# Reviewing a minibinder against a Pasteurellaceae ABC transporter ATPase

The surface covered by this 66-residue minibinder, on an ABC transporter ATPase from Pasteurellaceae, was a set of strands bearing hydrophobic side chains, bordered by a helix and by loops rich in polar and charged residues. All structures and outcomes here were computed predictions, untested by experiment.

Target sequence: MRWLFLAGFSLFLTACSLTQKQFDLPEKVDFQGKSYVKVTDNRIDEMRQLLYLPADGKQDPEHWNNGILFFLDQNSQGKTLQQRVVLRQAAFAQQNNTQSKVSIEQQELRSEVIYPPTERFNDVLLEVSRGKDLQCGYGQIQYSDKRAMVAKKWQNSTAYQASLVQLAQQLAAMPWLITCK

Starting binder sequence: MYSFEIRTKDEKRAKKLVKFIKFLAIIFGYDVSVKLYTRDGEYVIQVLSDNADDLMRLRLIMKEVL

A model of the two together, with the target as the first chain:
């Protein structure tokens, strides 16, 4: 009798866990007057990464300039927003010439990044994100925008600050799109 | 040449990591090589690049993922 109860109880717990830990994602995302549609959806462990590209473009995951990314983490180990801030700050500190600001604002993890051009990329990459703890885990919405340098040679990130702030404000003003099923 | 490694004892997970890392490299346009081999009873995923920026940016993403 004790063994039958344990087996039955385990089956119920497993089924409930599977149905309660799912993210609910939009079919499309509207941002800056453009519509973005899902192009890729990849998973590893508890993590899921999606790429949304402009609906009116080629939607080529190998060749794009602006995109919306989702990073979804079931977060069974209970990593906090503050722990994520510390990890990101440490990682960005290892990147010379990359400007980053990582903070918690209104219970959201916010990142604002200017990646300088590299030997391979003659573009500046602006990247803004919002991350939030949800019932089903951690969800992050990120916007990545490659743009031409203002000057003919890289000097510093100053010329891109106003654009970065505007992108961050626009992303922060967007409705939160990641829910739990 | 710059590199970082991820180790796992699970062969299925190792193969999924290789696919996932290659896919991230494609999406972001990183010029990296991904190798899978065994050492001391573990599977080692080694990510290599002659481009330090590509490697460091990919490593940052992987720290968020793992």
């Amino acid at each position: 009798m004790r063994w039958l109860f344990l087996a039955g109880f385990s089956l119920f717990l497993t089924a409930c866990s599977l149905t309660q830990k799912q993210f609910d994602l939009p079919e499309k995302v509207d941002f800056q007057g453009k519509s973005y549609v899902k192009v890729t959806d990849n998973r590893i462990d508890e993590m899921r990464q999606l790429l949304y590209l402009p609906a009116d473009g080629k939607q080529d995951p190998e060749h794009w300039n602006n995109g919306i990314l989702f990073f979804l983490d079931q977060n069974s180990q209970g990593k906090t927003l503050q722990q994520r801030v510390v990890l990101r700050q440490a990682a960005f500190a290892q990147q010379n010439n990359t400007q980053s600001k990582v903070s918690i604002e209104q219970q959201e993890l916010r990142s604002e990044v200017i990646y300088p051009p590299t030997e391979r990329f003659n573009d500046v990459l602006l990247e803004v994100s919002r991350g939030k703890d949800l019932q089903c885990g951690y969800g992050q919405i990120q916007y990545s925008d490659k743009r031409a340098m203002v000057a003919k040679k890289w000097q510093n990130s100053t010329a891109y600050q106003a654009s970065l702030v505007q992108l961050a404000q626009q992303l922060a003003a967007m409705p939160w799109l990641i829910t739990c099923k | 040449m710059y590199s970082f490694e991820i180790r796992t004892k699970d062969e299925k997970r190792a193969k999924k990591l290789v696919k996932f890392i290659k896919f991230l490299a494609i999406i972001f346009g990183y010029d990296v090589s991904v190798k899978l081999y065994t050492r001391d009873g573990e599977y080692v995923i080694q990510v290599l690049s002659d481009n330090a920026d590509d490697l460091m940016r990919l490593r940052l993403i992987m720290k968020e993922v793992l």

The binder's first helix laid Leu17, Phe20, Ile27 and Phe28 across a target patch that included Ile44, Leu51, Trp64 and Leu69. Its second helix formed salt bridges from Asp54 to target Arg120 and from Glu64 to target Arg88. Each round edited the parent sequence, meaning the best design up to that point, and was compared with it.

## Round 1: Phe20 to Asp and Arg57 to Tyr

Changing Phe20 to Asp and Arg57 to Tyr was predicted to be severely damaging. In the first helix, Phe20 had covered target Asn42, Arg43, Ile44 and Gln49; in the second, Arg57 had rested against target Tyr115 and hydrogen-bonded to the backbone of Pro116. The variant could not be placed reliably. Burying a carboxylate may have been costly, but the edits' effects were not separable here.

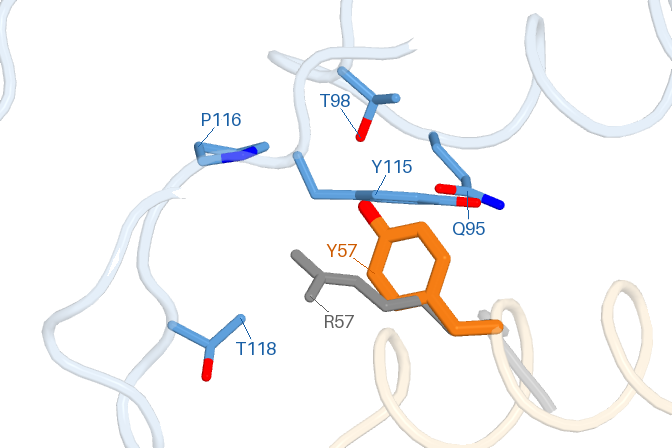
Arg57 to Tyr overlaid on the parent pose, with the old side chain gray, the new one orange and target residues, including Tyr115 and Pro116, blue. Each close-up shows one of several predicted models, with close polar atoms joined by dashes; the discussion ignores those that don't recur across predictions.

## Round 2: Arg57 to Tyr

Arg57 to Tyr alone gave a far poorer predicted binder. Again no dependable placement emerged, even with Phe20 intact. Tyrosine probably could not reproduce arginine's flexible reach and hydrogen bond to the target backbone at Pro116.

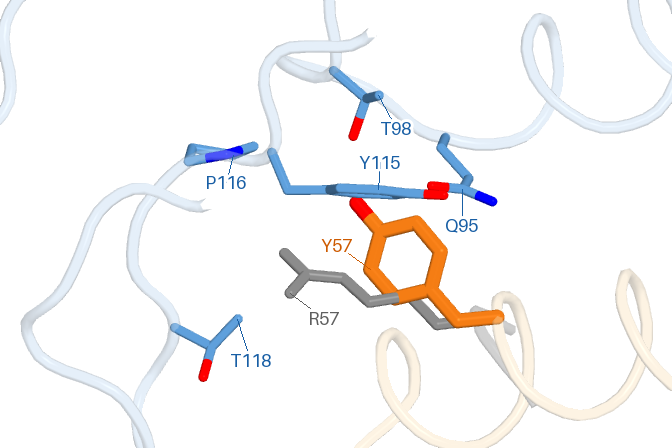
Arg57 to Tyr overlaid on the parent pose, near target Gln95, Tyr115 and Pro116.

## Round 3: Arg57 to His and Glu64 to Asp

Arg57 to His with Glu64 to Asp was predicted to be strongly deleterious. His57 met target Ala91, Phe92 and Gln95 in place of Tyr115 and Pro116. Asp64 kept the salt bridge to target Arg88 and added another to Arg84. The binder shifted, suggesting that these shorter side chains found partners at the expense of the wider fit.

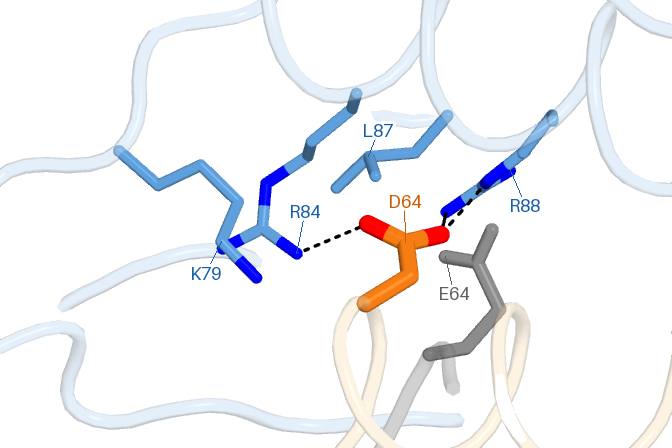
Glu64 to Asp beside target Arg84 and Arg88.

## Round 4: Leu17 to Val and Asp31 to Arg

Leu17 to Val and Asp31 to Arg produced a much poorer predicted binder. Val17 still touched target Ile44, but Arg31, in a binder loop, only grazed target Arg120, against which aspartate had rested. The binder moved, and its Asp53 lost contact with target Thr118. Repulsion between the arginines was a plausible cause, though neither edit was tested alone.

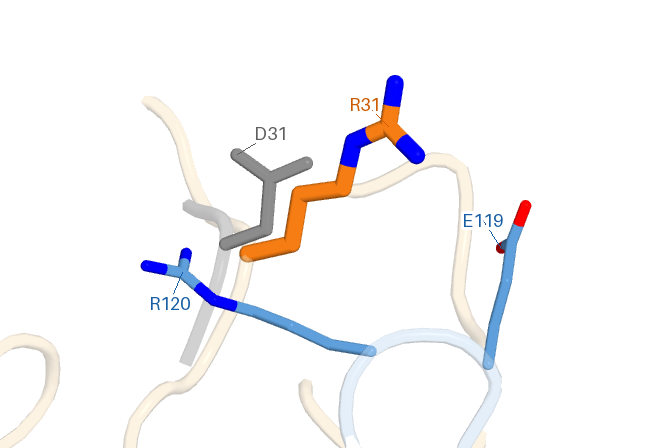
Asp31 to Arg near target Glu119 and Arg120.

## Round 5: Ile61 to Val

Trimming Ile61 to Val in the second helix was predicted to be highly damaging. Isoleucine had only brushed target Phe71, yet the variant had no reliable placement. The contacts did not explain so large an effect.

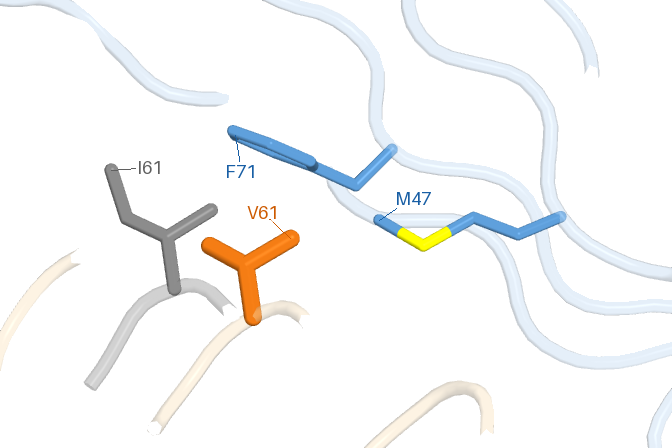
Ile61 to Val near target Met47 and Phe71.

## Round 6: Arg57 to Asn and Glu64 to Gln

A far poorer predicted binder resulted from Arg57 to Asn with Glu64 to Gln. Its position on the target was uncertain. Neutral amides can hydrogen-bond, but asparagine was probably too short to reach target Pro116, and glutamine could not form a salt bridge with target Arg88.

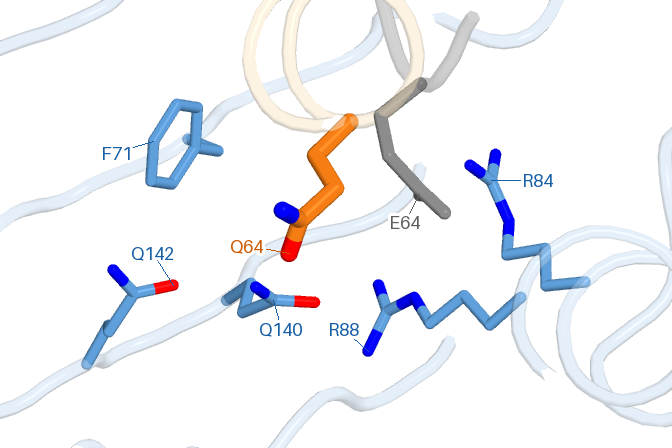
Glu64 to Gln overlaid on the parent pose, near target Phe71, Arg84 and Arg88.

## Round 7: Ile27 to Arg

Ile27 to Arg was predicted to be neutral and was not kept. Isoleucine had lain against target Leu51, with a backbone hydrogen bond to Trp64. In a shifted pose, arginine hydrogen-bonded to target Ser144 and the backbones of Trp64 and Asn65, but approached the like charge of target Lys146. The polar gains may have offset that repulsion and the lost hydrophobic contact.

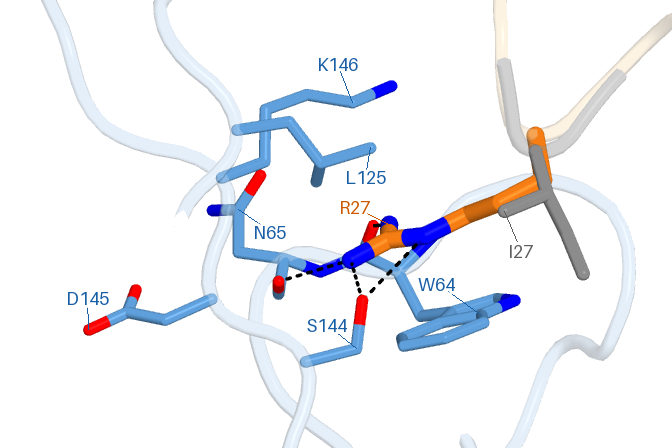
Ile27 to Arg, with the old binder overlaid on the new pose, near target Trp64, Asn65, Ser144 and Lys146.

## Round 8: Asn51 to Tyr

Asn51 to Tyr was predicted to be beneficial and entered the parent sequence. From the loop before the second helix, asparagine had touched target Arg120, whereas tyrosine lay against both Glu119 and Arg120. Its broad ring probably suited the aliphatic stems of these charged residues. Binder Met56 also gained a backbone hydrogen bond to target Gln95.

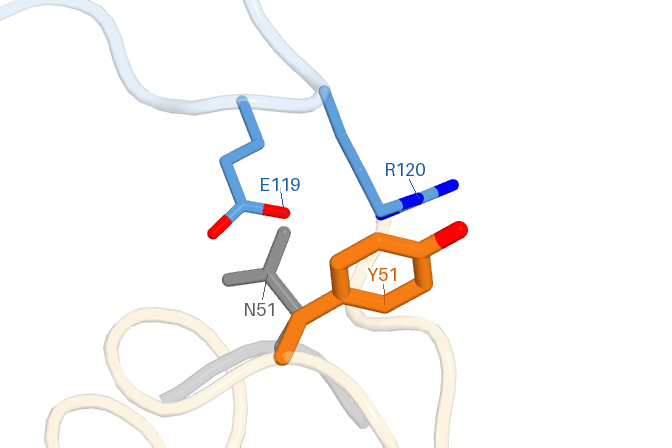
Asn51 to Tyr beside target Glu119 and Arg120.

## Round 9: Ala52 to Glu and Leu60 to His

Ala52 to Glu and Leu60 to His made a better predicted binder, and both were carried forward. Alanine had lacked a steady partner, while Glu52 hydrogen-bonded to target Asn96. His60 retained leucine's contacts with target Ala91 and Phe92 and hydrogen-bonded to Gln95. Binder Asp53 and Arg59 gained hydrogen bonds to target Asn96 and Gln94 respectively, although binder Met56 lost its bond. Polar groups seemed to suit this amide-rich edge, but neither edit could be credited alone.

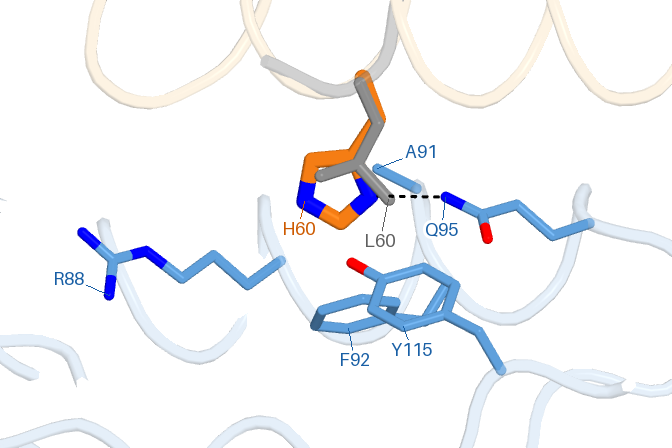
Leu60 to His beside target Ala91, Phe92 and Gln95.

## Round 10: Arg13 to Pro and Arg57 to Lys

Arg13 to Pro with Arg57 to Lys was predicted to be severely deleterious. No trustworthy pose was found. Proline removed the charge that had paired with target Asp45 and may have disturbed the first helix. Lysine stayed positive but lacked arginine's branched hydrogen-bonding group for target Pro116. Either could have been responsible.

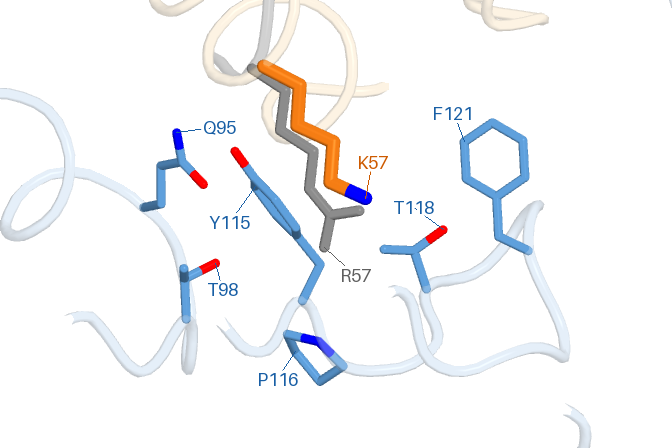
Arg57 to Lys overlaid on the parent pose, near target Tyr115, Pro116 and Thr118.

## Round 11: His60 to Ile and Glu64 to Thr

Changing His60 to Ile and Glu64 to Thr yielded a poorer predicted binder. Ile60 kept histidine's neighbours without hydrogen-bonding to target Gln95, and Thr64 touched target Phe71 and Arg88 without a salt bridge. Binder Glu52 and Asp53 also lost their bonds to target Asn96. Added nonpolar contact apparently did not repay these losses.

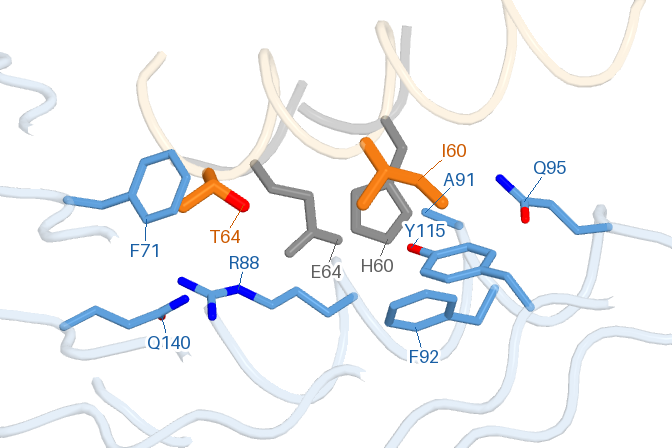
His60 to Ile and Glu64 to Thr near target Phe71, Arg88, Phe92 and Gln95.

## Round 12: Gly29 to Arg

Gly29 to Arg, just after the first helix, was predicted to be very damaging. The backbone hydrogen bond to target Arg120 survived and the new side chain reached target Phe121, but it also came close to target Lys146. Hydrogen bonds to target Asn96 disappeared. Charge repulsion, or loss of glycine's backbone freedom, could have accounted for the decline.

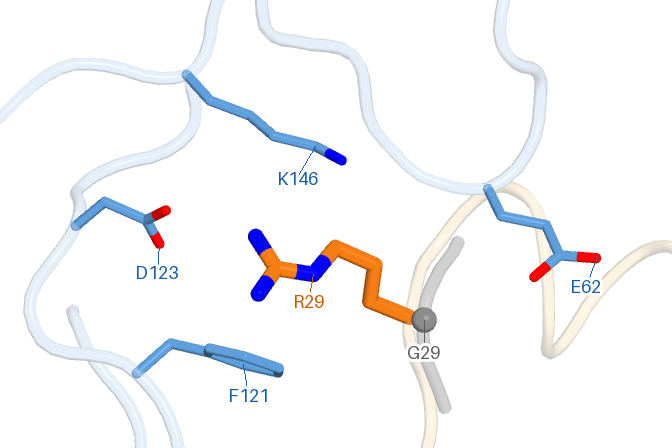
Gly29 to Arg near target Phe121 and Lys146.

## Round 13: Lys16 to Arg

Lys16 to Arg was predicted to be tolerated, leaving the parent sequence unchanged. Both side chains merely skimmed target Ile44 from the first helix, so exchanging one positive residue for another probably altered little.

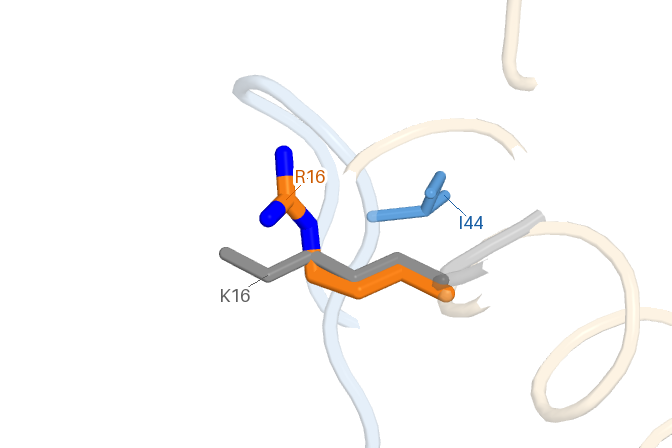
Lys16 to Arg near target Ile44.

## Round 14: Phe28 to Ile and Tyr51 to Arg

Together, Phe28 to Ile and Tyr51 to Arg gave a far poorer predicted binder. It could not be positioned with confidence. The edits removed aromatic rings from target Leu69 and from target Glu119 and Arg120. Isoleucine may have underfilled the first site, and arginine may have been repelled by Arg120 at the second.

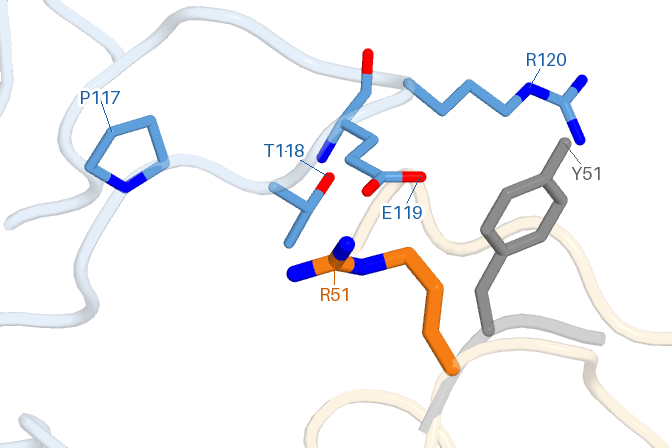
Tyr51 to Arg near target Glu119 and Arg120.

## Round 15: Asp54 to Ser and Glu64 to Gln

Asp54 to Ser with Glu64 to Gln was predicted to be strongly damaging. Ser54 had no stable partner, and Gln64 held target Arg88 through a hydrogen bond in place of a salt bridge. The bonds to target Asn96 went too. Losing charge pairing with target Arg120 and Arg88 was the likely cause, with each edit's share unknown.

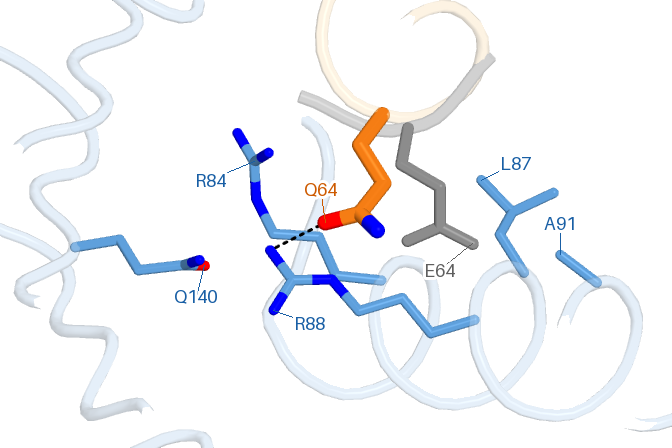
Glu64 to Gln beside target Arg84 and Arg88.

## Round 16: Val65 to Met

Val65 to Met, late in the second helix, was predicted to be neutral and was not adopted. Both residues sat against target Met47 and Phe71, suggesting that the smaller hydrophobic side chain already sufficed.

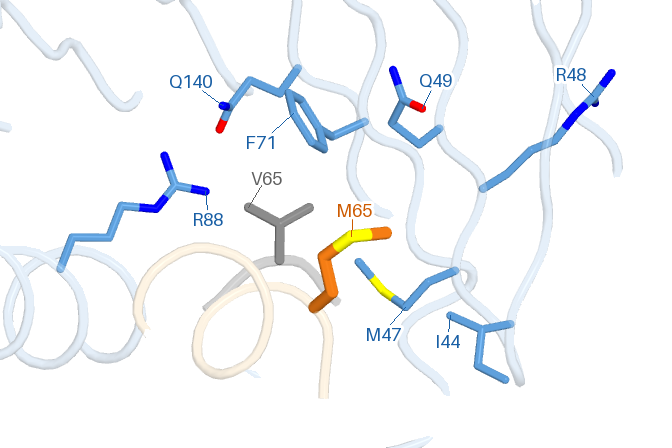
Val65 to Met beside target Met47 and Phe71.

## Round 17: Phe28 to Trp and His60 to Gly

Phe28 to Trp with His60 to Gly was predicted to be advantageous, and both edits were kept. In the parent sequence Phe28 had contacted target Leu69; the larger indole also reached Trp64, Leu125 and Ser144. Gly60 gave up histidine's contacts with target Phe92 and Gln95 and scarcely met Ala91, while binder Arg57 settled against Gln95. Fuller coverage of the hydrophobic patch was a plausible explanation, but room freed by glycine may also have helped.

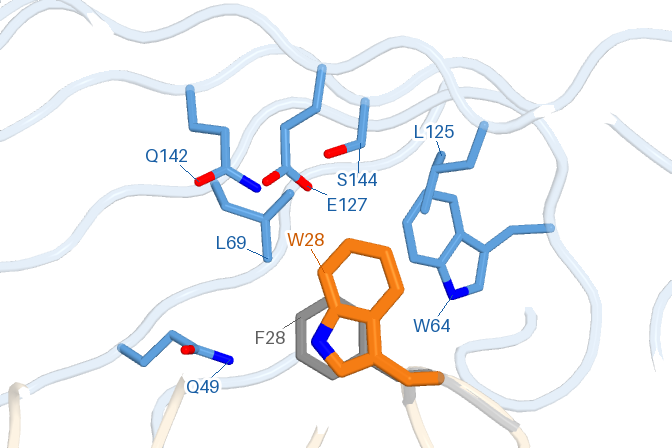
Phe28 to Trp among target Trp64, Leu69, Leu125 and Ser144.

## The design with Trp28, Tyr51, Glu52 and Gly60

The best design carried Phe28 to Trp, Asn51 to Tyr, Ala52 to Glu and Leu60 to Gly, the last by way of histidine. It was a far better predicted binder than the start, with a confidently modelled interface.

Final binder sequence: MYSFEIRTKDEKRAKKLVKFIKFLAIIWGYDVSVKLYTRDGEYVIQVLSDYEDDLMRLRGIMKEVL

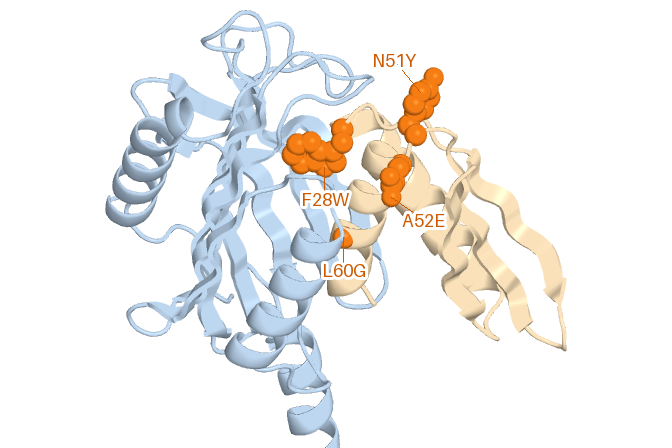
The final complex, with the target pale blue, the binder pale orange and side chains that differ from the start as orange spheres.

The predictions favored a hydrophobic first helix over the target's strands, including Phe20 and a large aromatic at position 28, and a tyrosine at 51 against target Glu119 and Arg120. Along the second helix they favored Arg57 reaching the target backbone at Pro116, acids at 54 and 64 facing target Arg120 and Arg88, and hydrogen-bond acceptors at 52 and 53 for target Asn96. Of these preferences, only Tyr51 and Arg57 were supported by single edits.

Binder positions 16, 27 and 65 accepted the substitutions tried, and position 60 needed no side chain alongside Trp28. The predictions argued against replacing Arg57, shortening Ile61, neutralizing the second helix's bridging acids, or putting arginine at loop positions 29, 31 or 51 near the target's Lys146 and Arg120, although the evidence for the acids and for arginine at 31 and 51 came only from paired edits.